# Reading an Antibody Interface on a Nucleotidyltransferase Domain

The target is a polymerase nucleotidyltransferase domain-containing protein from Hymenobacter, a family whose members transfer nucleotides. The binder is an antibody Fv, made of a heavy variable domain (VH) and a light one (VL). Structures and outcomes alike were computed, not measured, so everything said here about binding is a prediction. Residues are numbered sequentially along each chain as shown.

Target sequence: MITEEQIQAIVQRIVAGYQPDRIILFGSYAYGTPTEDSDLDLLVIKAGIGPERAERAIAVRRLLRGAGAPMDILVRTPTEVATAAAVRFTIEAQALNEGRILYAAA

Starting design: VH: EVKLEESGGGLVQPGRSMKLSCVASGFTLNNKLMNWVRQSPEKGLEWIAQIDSYKNDYETYYSDSVKGRFTISRDDSKSSVYLQMKNLRSEDMGIYYCTWITIRSSNWGQGTSVTVSS VL: DVVMTQTPLSLPVSLGDQASISCRSSQSLLFDDEDLFLHWYLQKPGQSPKLLIHRASIRASGVPDRFSGSGSGTDFTLKISRVEAEDLGVYFCSQLLTLPITFGGGTKLELK

Predicted complex (target, then binder):
């Protein structure tokens, strides 16, 4: 199971290396229901990034080399989040409504 | 462990009312979007109603088959969701499930049985 | 409303057989050129439905790898590579893209 200290360390690495606008924790760790098999689920929001979502996720994952935790990382622009959150069952809608904000740029 | 437990079903005469309850445990209910789904032999699985969290002002949505007769509500301080059913008809008969559904997961209670019989 | 059509309605098998179940939606379930808003469920006798597959092809936690889902747009398939006794029951597909949430009519997987 991933600790709060490990989560904060992961957040600090992403902030330093990727400079996102926001990081939101969602999934079982945000809901208080994690198991030993649970992924750490993160929505990383940053404006002005390239269109290939897989490349965005790889860039963030490289910052987390050696973190030793199973993670599901989604990287989106603010516009992508706004469009997706208008659809009721999207991950983005769930993250905004049910997630925990771990970081927000001023 | 996420758990949803429905209660309040039973035998009811046509035209009468019944209120179902769902108690949630193992997660925080207050920011979750919740549904009722029923199952009958004739219509199979049928979504009935949905209630949003406080973040969207507890907005409610209903299938056309129950709109105007059923009311979904919640009491987050009791970790509970309710379905008030009025003017029950034979076609409302079935097993009623309380659900928390997302694109990646789906949590259903065990169901509570509603029988509408004269 | 999005209509979900399953075939077959009944699928008799022997243990160890491969099984294939089809689901068709009346509208595309692809959102944002990325996610398919399709669930597969198994309901065993006396139980509530249990999620097997989300986003058309991703196994839910704890689901054996003999279950696989595929499809795009409007046509979806659930396959069981080697049917076991615990796989018997009724399979449903469901769409989540728009309200009302709608379900297929079910496919009963049963022994010959």
């Amino acid at each position: 199971m991933i600790t709060e200290e490990q989560i904060q360390a992961i957040v600090q690495r992403i902030v330093a290396g990727y400079q996102p606008d926001r990081i939101i924790l969602f999934g079982s760790y945000a809901y208080g229901t994690p198991t030993e098999d649970s992924d750490l689920d993160l929505l990383v929001i940053k404006a002005g990034i390239g269109p290939e979502r897989a490349e965005r996720a790889i860039a963030v994952r490289r910052l987390l080399r050696g973190a030793g935790a199973p993670m599901d990382i989604l990287v989106r622009t603010p516009t992508e989040v706004a469009t997706a959150a208008a659809v009721r069952f999207t991950i983005e809608a769930q993250a905004l409504n049910e997630g925990r904000i771990l970081y927000a740029a001023a | 462990e996420v758990k949803l437990e429905e209660s309040g079903g039973g035998l009811v005469q046509p035209g009468r009312s019944m209120k179902l309850s769902c108690v949630a445990s193992g997660f925080t209910l207050n920011n979750k979007l919740m549904n009722w789904v029923r199952q009958s032999p004739e219509k199979g699985l049928e979504w009935i109603a949905q209630i949003d969290s406080y973040k969207n002002d507890y907005e409610t949505y209903y299938s056309d088959s129950v709109k105007g007769r059923f009311t979904i509500s919640r009491d987050d301080s009791k970790s509970s969701v309710y379905l008030q059913m009025k003017n029950l008809r034979s076609e409302d008969m079935g097993i009623y499930y309380c659900t928390w559904i997302t694109i990646r997961s789906s949590n259903w209670g065990q169901g509570t049985s509603v029988t509408v019989s004269s | 409303d999005v209509v979900m059509t399953q075939t077959p309605l009944s699928l008799p098998v022997s243990l160890g057989d491969q099984a294939s179940i089809s689901c068709r939606s009346s509208q595309s379930l692809l959102f944002d050129d990325e996610d398919l808003f399709l669930h597969w469920y198994l309901q065993k006798p006396g139980q509530s439905p249990k999620l097997l597959i989300h986003r058309a092809s991703i196994r839910a936690s704890g689901v054996p790898d003999r279950f696989s889902g595929s499809g795009s747009g409007t046509d979806f398939t659930l396959k069981i590579s080697r049917v076991e006794a615990e796989d018997l029951g009724v399979y449903f597909c469901s769409q989540l893209l728009t309200l009302p949430i709608t379900f297929g009519g079910g496919t009963k997987l049963e022994l010959k």

In the starting model, both chains met the target around R88, F89 and I91. VL supplied F37, L96 and I101 against the target's F89, while VL D32 and E34 formed salt bridges with its arginines R53 and R76. On the VH side, Q50, D52 and Y61 gathered around the target's R88, and N31, K32 and K55 reached its N97 and E98. In CDR-H3, VH I103 lay against the target's I91, and VH R104 paired with its acidic D41 and D72.

Each design below changed one or two residues of the best design so far, called the reference. A design that scored above the reference replaced it.

## 1. VH N56K

This mutation put a lysine in CDR-H2, and the design scored below the reference, which was kept. VH N56 had only grazed the target's N97, and K56 found no lasting contact. Its neighbor VH K55 lost its hydrogen bond to the backbone of N97, while VH Y54 moved against that residue. The lost hydrogen bond may account for the lower score.

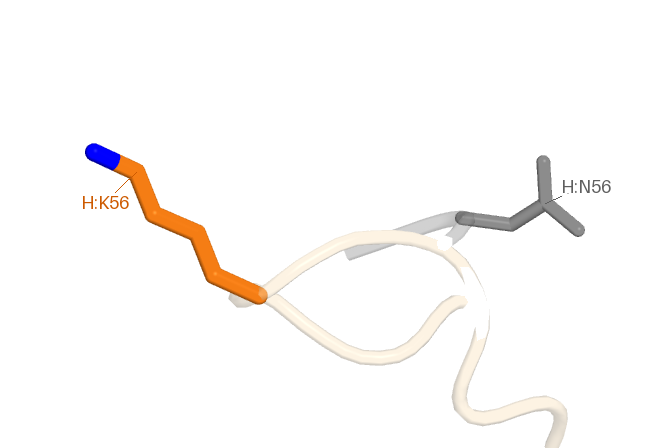
Close-up of VH N56K, with the old binder laid onto the new pose, the old side chain gray and the new one orange; no target residue, which would be blue, is close enough to be drawn. In every panel, a dashed line is a polar contact in that particular model; the text counts only contacts that most of the models share.

## 2. VH K32V and VL L96F

One mutation was in CDR-H1, the other in CDR-L3. The pair scored below the reference, which stayed in place. VH K32 had lain against the target's Y31 and E98; V32 kept only E98. Valine is shorter and uncharged, so it was probably a poorer partner for an acidic residue. VL F96 still packed against the target's F89, as L96 had. The two changes were not tested apart.

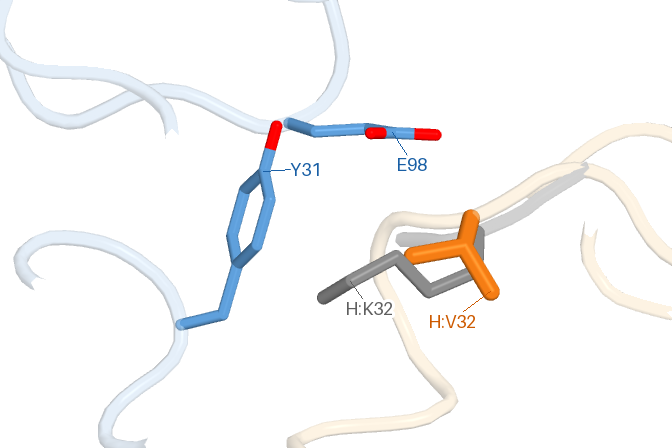
Close-up of VH K32V, with the target's Y31 and E98.

## 3. VH Q50I and VH R104M

Here a polar residue in CDR-H2 and a charged one in CDR-H3 both became hydrophobic. The design scored above the reference and replaced it. It gave up a good deal of polar contact: Q50's hydrogen bond to the target's R88, R104's salt bridges with D41 and D72, and the bonds from VH D52 and Y61 to R88. In return, I50 packed against the target's F89, and M104 against F26 and I91. Greasy side chains plausibly suit these hydrophobic neighbors better, but the model cannot say which mutation mattered more.

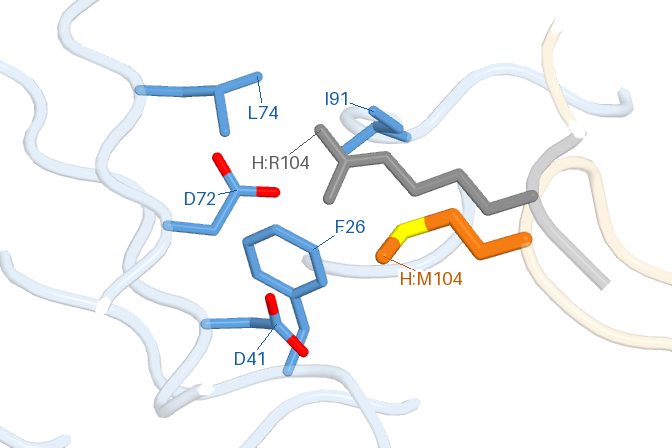
Close-up of VH R104M, with the target's F26, D41, D72, L74 and I91.

## 4. VH M34I

This swap exchanged one hydrophobic residue for another in CDR-H1. It scored level with the reference, which was retained. Position 34 had no lasting contact with the target before or after. Elsewhere, VH V2 came to rest on the target's T33 and VH W100 gained a hydrogen bond to E98, yet neither was matched by a better score.

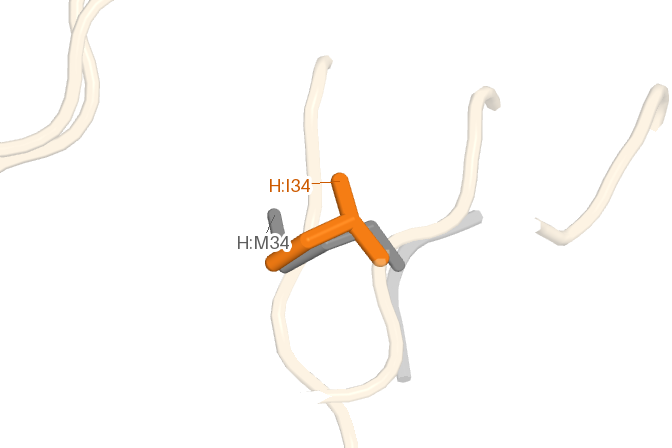
Close-up of VH M34I; no target residue is close enough to be drawn.

## 5. VH N56D

Position 56 in CDR-H2 now received an acid, and the design scored level with the reference, so nothing was carried forward. Like N56, D56 only grazed the target's N97. Nearby, VH D52 regained its salt bridge with the target's R88. That extra bridge brought no visible gain.

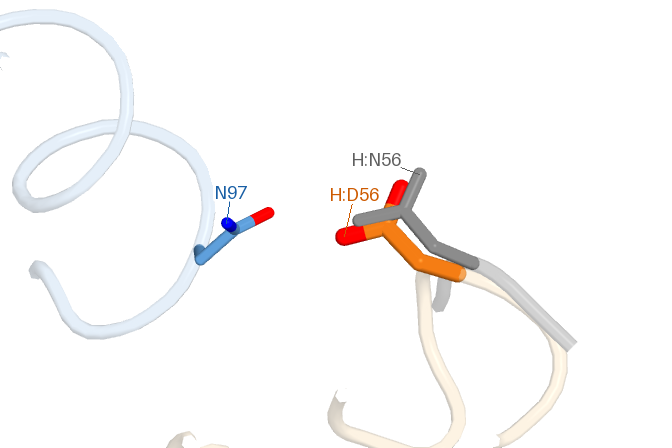
Close-up of VH N56D, with the target's N97.

## 6. VH I50M and VL R55F

With methionine in CDR-H2 and phenylalanine in CDR-L2, the design scored far below the reference, which was kept. M50 still packed against the target's F89. VL R55 had only skimmed D72 and I91, and F55 held nothing. Further off, VH M104 lost I91, VH T102 lost Q94 and VH Y61 lost R88, although VH D52 regained its salt bridge with R88. The weakened CDR-H3 contacts may be part of the reason, but the mutations cannot be judged separately.

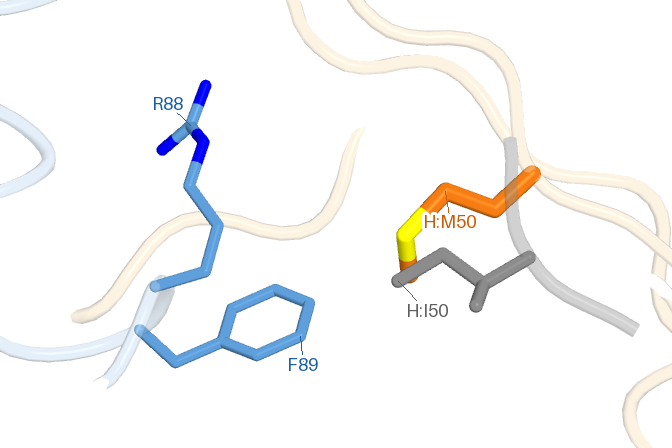
Close-up of VH I50M, with the target's R88 and F89.

## 7. VH I101G and VL I101L

Two isoleucines that share a number, one in CDR-H3 and one in CDR-L3, were changed together. The result scored far below the reference, which stood. VH I101 had scarcely met the target's F89, whereas VL I101 had packed firmly on it. Neither new residue was placed with confidence, so the model offers no dependable contacts to explain the drop. Glycine's lack of a side chain and its flexibility may have unsettled CDR-H3, but the VL change was made at the same time.

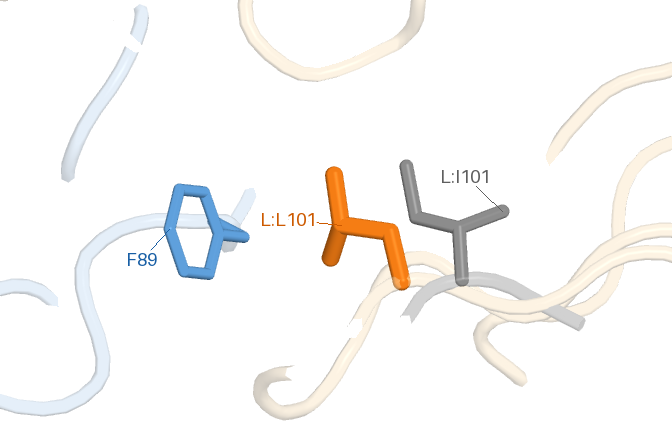
Close-up of VL I101L, with the target's F89.

## 8. VL L99Y

A tyrosine replaced leucine in CDR-L3, and the design scored level with the reference, which remained. L99 had touched both R88 and F89 of the target; Y99 kept F89. New polar contacts appeared on VH, from D52 to R88, N56 to N97 and W100 to E98, while VH Y61 left R88. Gains and losses may have roughly cancelled.

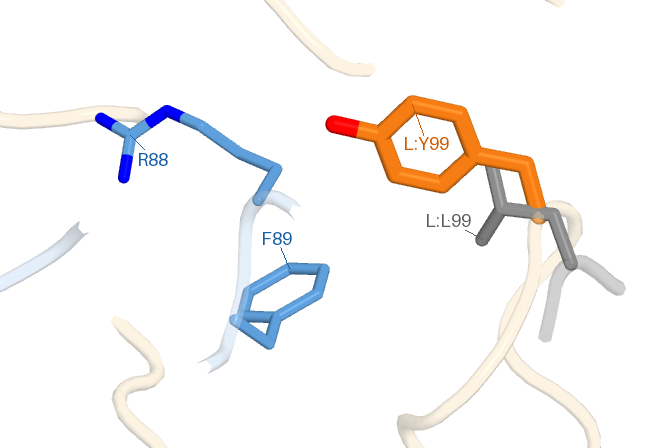
Close-up of VL L99Y, with the target's R88 and F89.

## 9. VH I103L

This CDR-H3 mutation only moved a branch point within a side chain of the same size. It scored above the reference and became the new one. Both I103 and L103 packed against the target's I91, and no other contact changed. The listed contacts therefore do not explain the gain; a better fit of leucine's shape is possible but unproven.

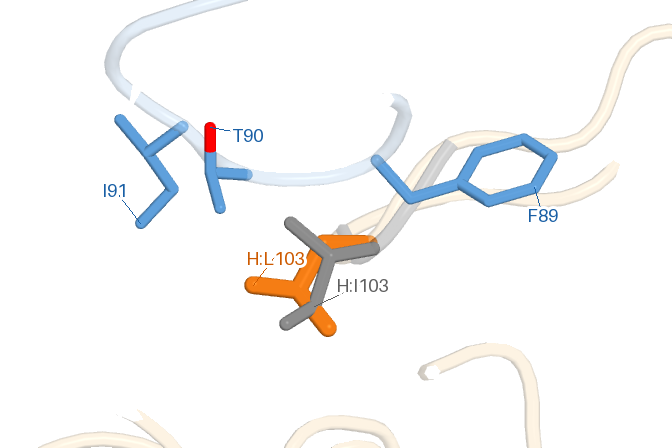
Close-up of VH I103L, with the target's F89, T90 and I91.

## 10. VH I50R and VL L99Y

The tyrosine from design 8 returned, this time with an arginine in CDR-H2. The design scored far below the reference, so neither mutation was kept. R50 sat near the target's R88, and two positive charges repel. The whole pose shifted, and VH N31, Y61 and L103 lost their packing on E98, R88 and I91. Since L99Y alone had scored level, against a slightly different reference, R50 is the likelier culprit.

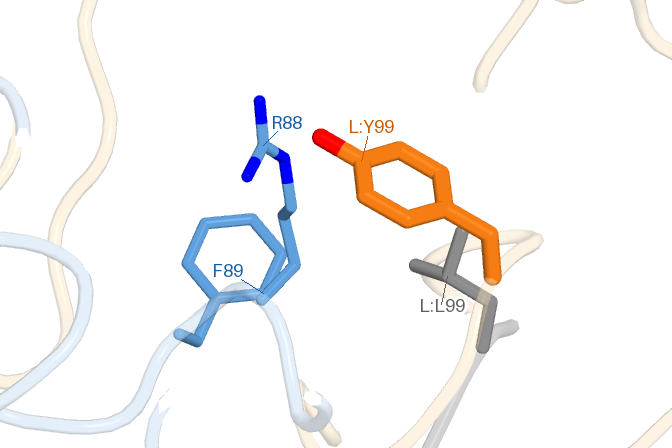
Close-up of VL L99Y, with the target's R88 and F89.

## 11. VH K55Y and VL L99Q

One mutation was in CDR-H2, the other in CDR-L3, and together they scored far below the reference, which was unchanged. VH K55 had held the backbone of the target's N97 by a hydrogen bond; Y55 had no lasting contact. VL Q99 merely brushed R88 and F89, where L99 had packed on R88. Losing the lysine's anchor and a hydrophobic contact probably both hurt, though their shares are unknown. A new hydrogen bond from VH N56 to N97 did not make up for them.

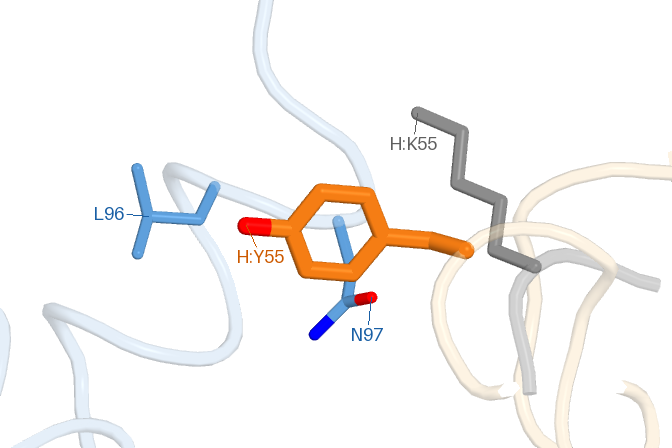
Close-up of VH K55Y, with the target's L96 and N97.

## 12. VL A56G

This small trim in CDR-L2 scored level with the reference, which was retained. Neither A56 nor G56 had a lasting contact with the target, which fits the lack of effect.

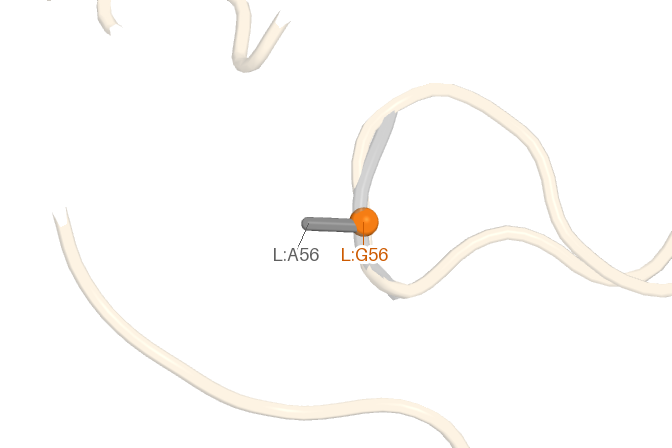
Close-up of VL A56G; no target residue is close enough to be drawn.

## 13. VH D57N

Removing a negative charge from CDR-H2 also left the score level with the reference, and the old residue stayed. Position 57 made no lasting contact in either form, so the charge seems to have mattered little here.

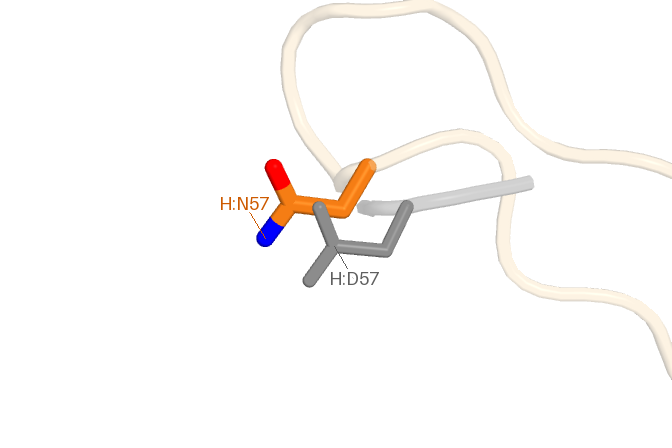
Close-up of VH D57N; no target residue is close enough to be drawn.

## 14. VH L33M and VH N56K

The lysine from design 1 came back, now beside a methionine in CDR-H1. This design scored above the reference and took its place. VH L33 had packed on the target's R88; M33 covered both R88 and F89. K56 again touched nothing, and K55 again lost N97, but VH Y54 now packed on A93, Q94 and N97. Methionine's long, flexible side chain may have helped. N56K alone had scored below an earlier reference, so its effect appears to depend on its surroundings.

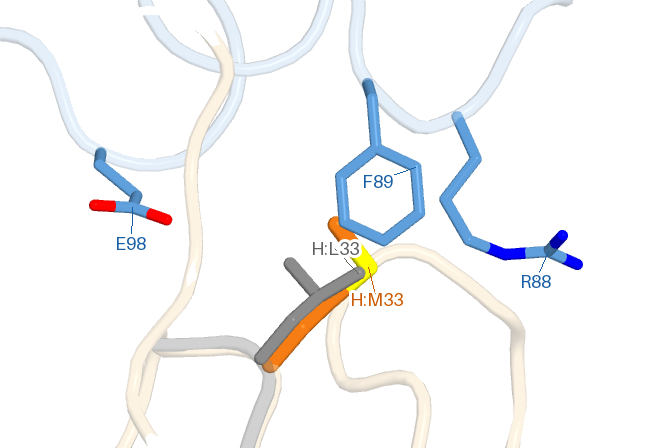
Close-up of VH L33M, with the target's R88, F89 and E98.

## 15. VL I101F

An aromatic ring replaced isoleucine in CDR-L3, and the design scored far below the reference, which was kept. I101 had packed on the target's F89, but F101 could not be placed with confidence. The larger ring may simply be too bulky for this spot.

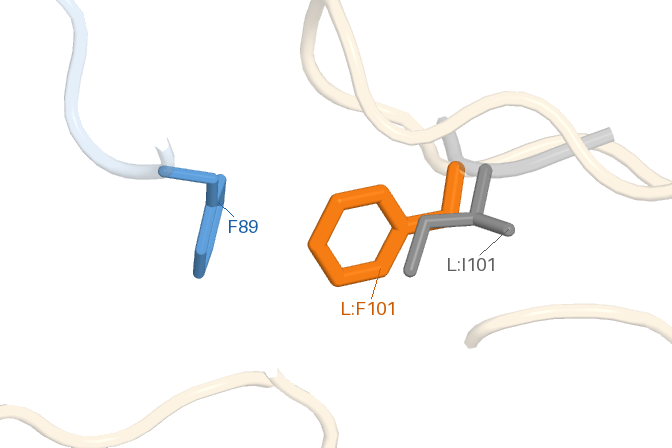
Close-up of VL I101F, with the target's F89.

## 16. VH M104R and VL E34D

This design restored the original arginine in CDR-H3 and shortened an acid in CDR-L1. It scored far below the reference, which survived intact. R104 paired with the target's D72 and still packed on I91, but contact with F26 was gone. VL D34 kept both salt bridges, to R53 and R76. The pose shifted, and VH N31 and Y54 lost contacts with N97, A93 and Q94. Swapping a hydrophobic contact for a charged one may have cost more than it returned, though the mutations were not separated.

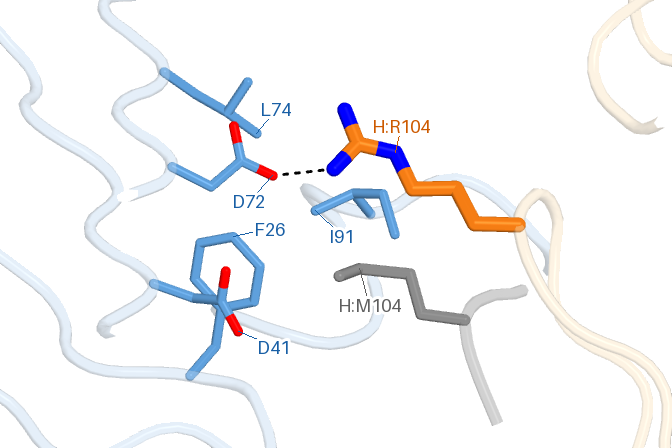
Close-up of VH M104R, with the target's F26, D41, D72, L74 and I91.

## 17. VL S61D and VL I101V

With an acid in CDR-L2 and a smaller hydrophobic residue in CDR-L3, the design scored level with the reference, which was not replaced. VL S61 had hydrogen-bonded to the target's T35 and D37; D61 only skimmed T35 and S38, perhaps because its negative charge is unwelcome near D37. V101 still packed on F89, as I101 had.

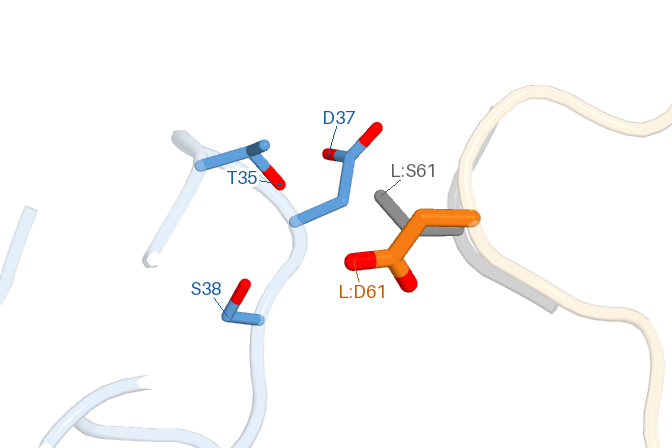
Close-up of VL S61D, with the target's T35, D37 and S38.

## The best design and what this target wants

The best design overall was the fourteenth. It scored far above the starting design and carried five VH mutations: L33M, Q50I, N56K, I103L and R104M.

Final design: VH: EVKLEESGGGLVQPGRSMKLSCVASGFTLNNKMMNWVRQSPEKGLEWIAIIDSYKKDYETYYSDSVKGRFTISRDDSKSSVYLQMKNLRSEDMGIYYCTWITLMSSNWGQGTSVTVSS VL: DVVMTQTPLSLPVSLGDQASISCRSSQSLLFDDEDLFLHWYLQKPGQSPKLLIHRASIRASGVPDRFSGSGSGTDFTLKISRVEAEDLGVYFCSQLLTLPITFGGGTKLELK

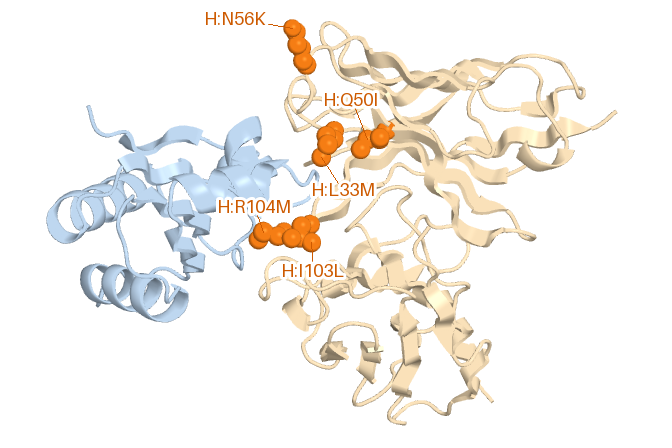
The whole final complex, with the target pale blue, the binder pale orange, and the side chains that differ from the start shown as orange spheres.

The predictions favor a hydrophobic center with charged contacts around it. The target's F89 and I91 anchor that center. VH 103 and 104 favor leucine and methionine, and VH 33 seems to suit methionine, though 33 and 104 were only tested alongside other changes. VH 50 did best as isoleucine, while arginine there risks repulsion from the target's R88.

On VL, position 101 is demanding: isoleucine worked, valine appeared tolerable, and phenylalanine was heavily penalized. VL 99 accepted leucine or tyrosine, and polar glutamine looks risky. VL D32 and E34 are worth keeping as acids, because they face the target's R53 and R76.

Near the target's N97 and E98, VH Y54 offers useful packing. Lysine at VH 56 looks sensible only in the right context, as it scored poorly alone but was part of the best design.

Finally, more polar contacts did not reliably mean a better score. The salt bridge between VH D52 and the target's R88 came back in designs that scored level or far below. For this target, the predictions reward a well-packed hydrophobic center over a longer list of hydrogen bonds and salt bridges.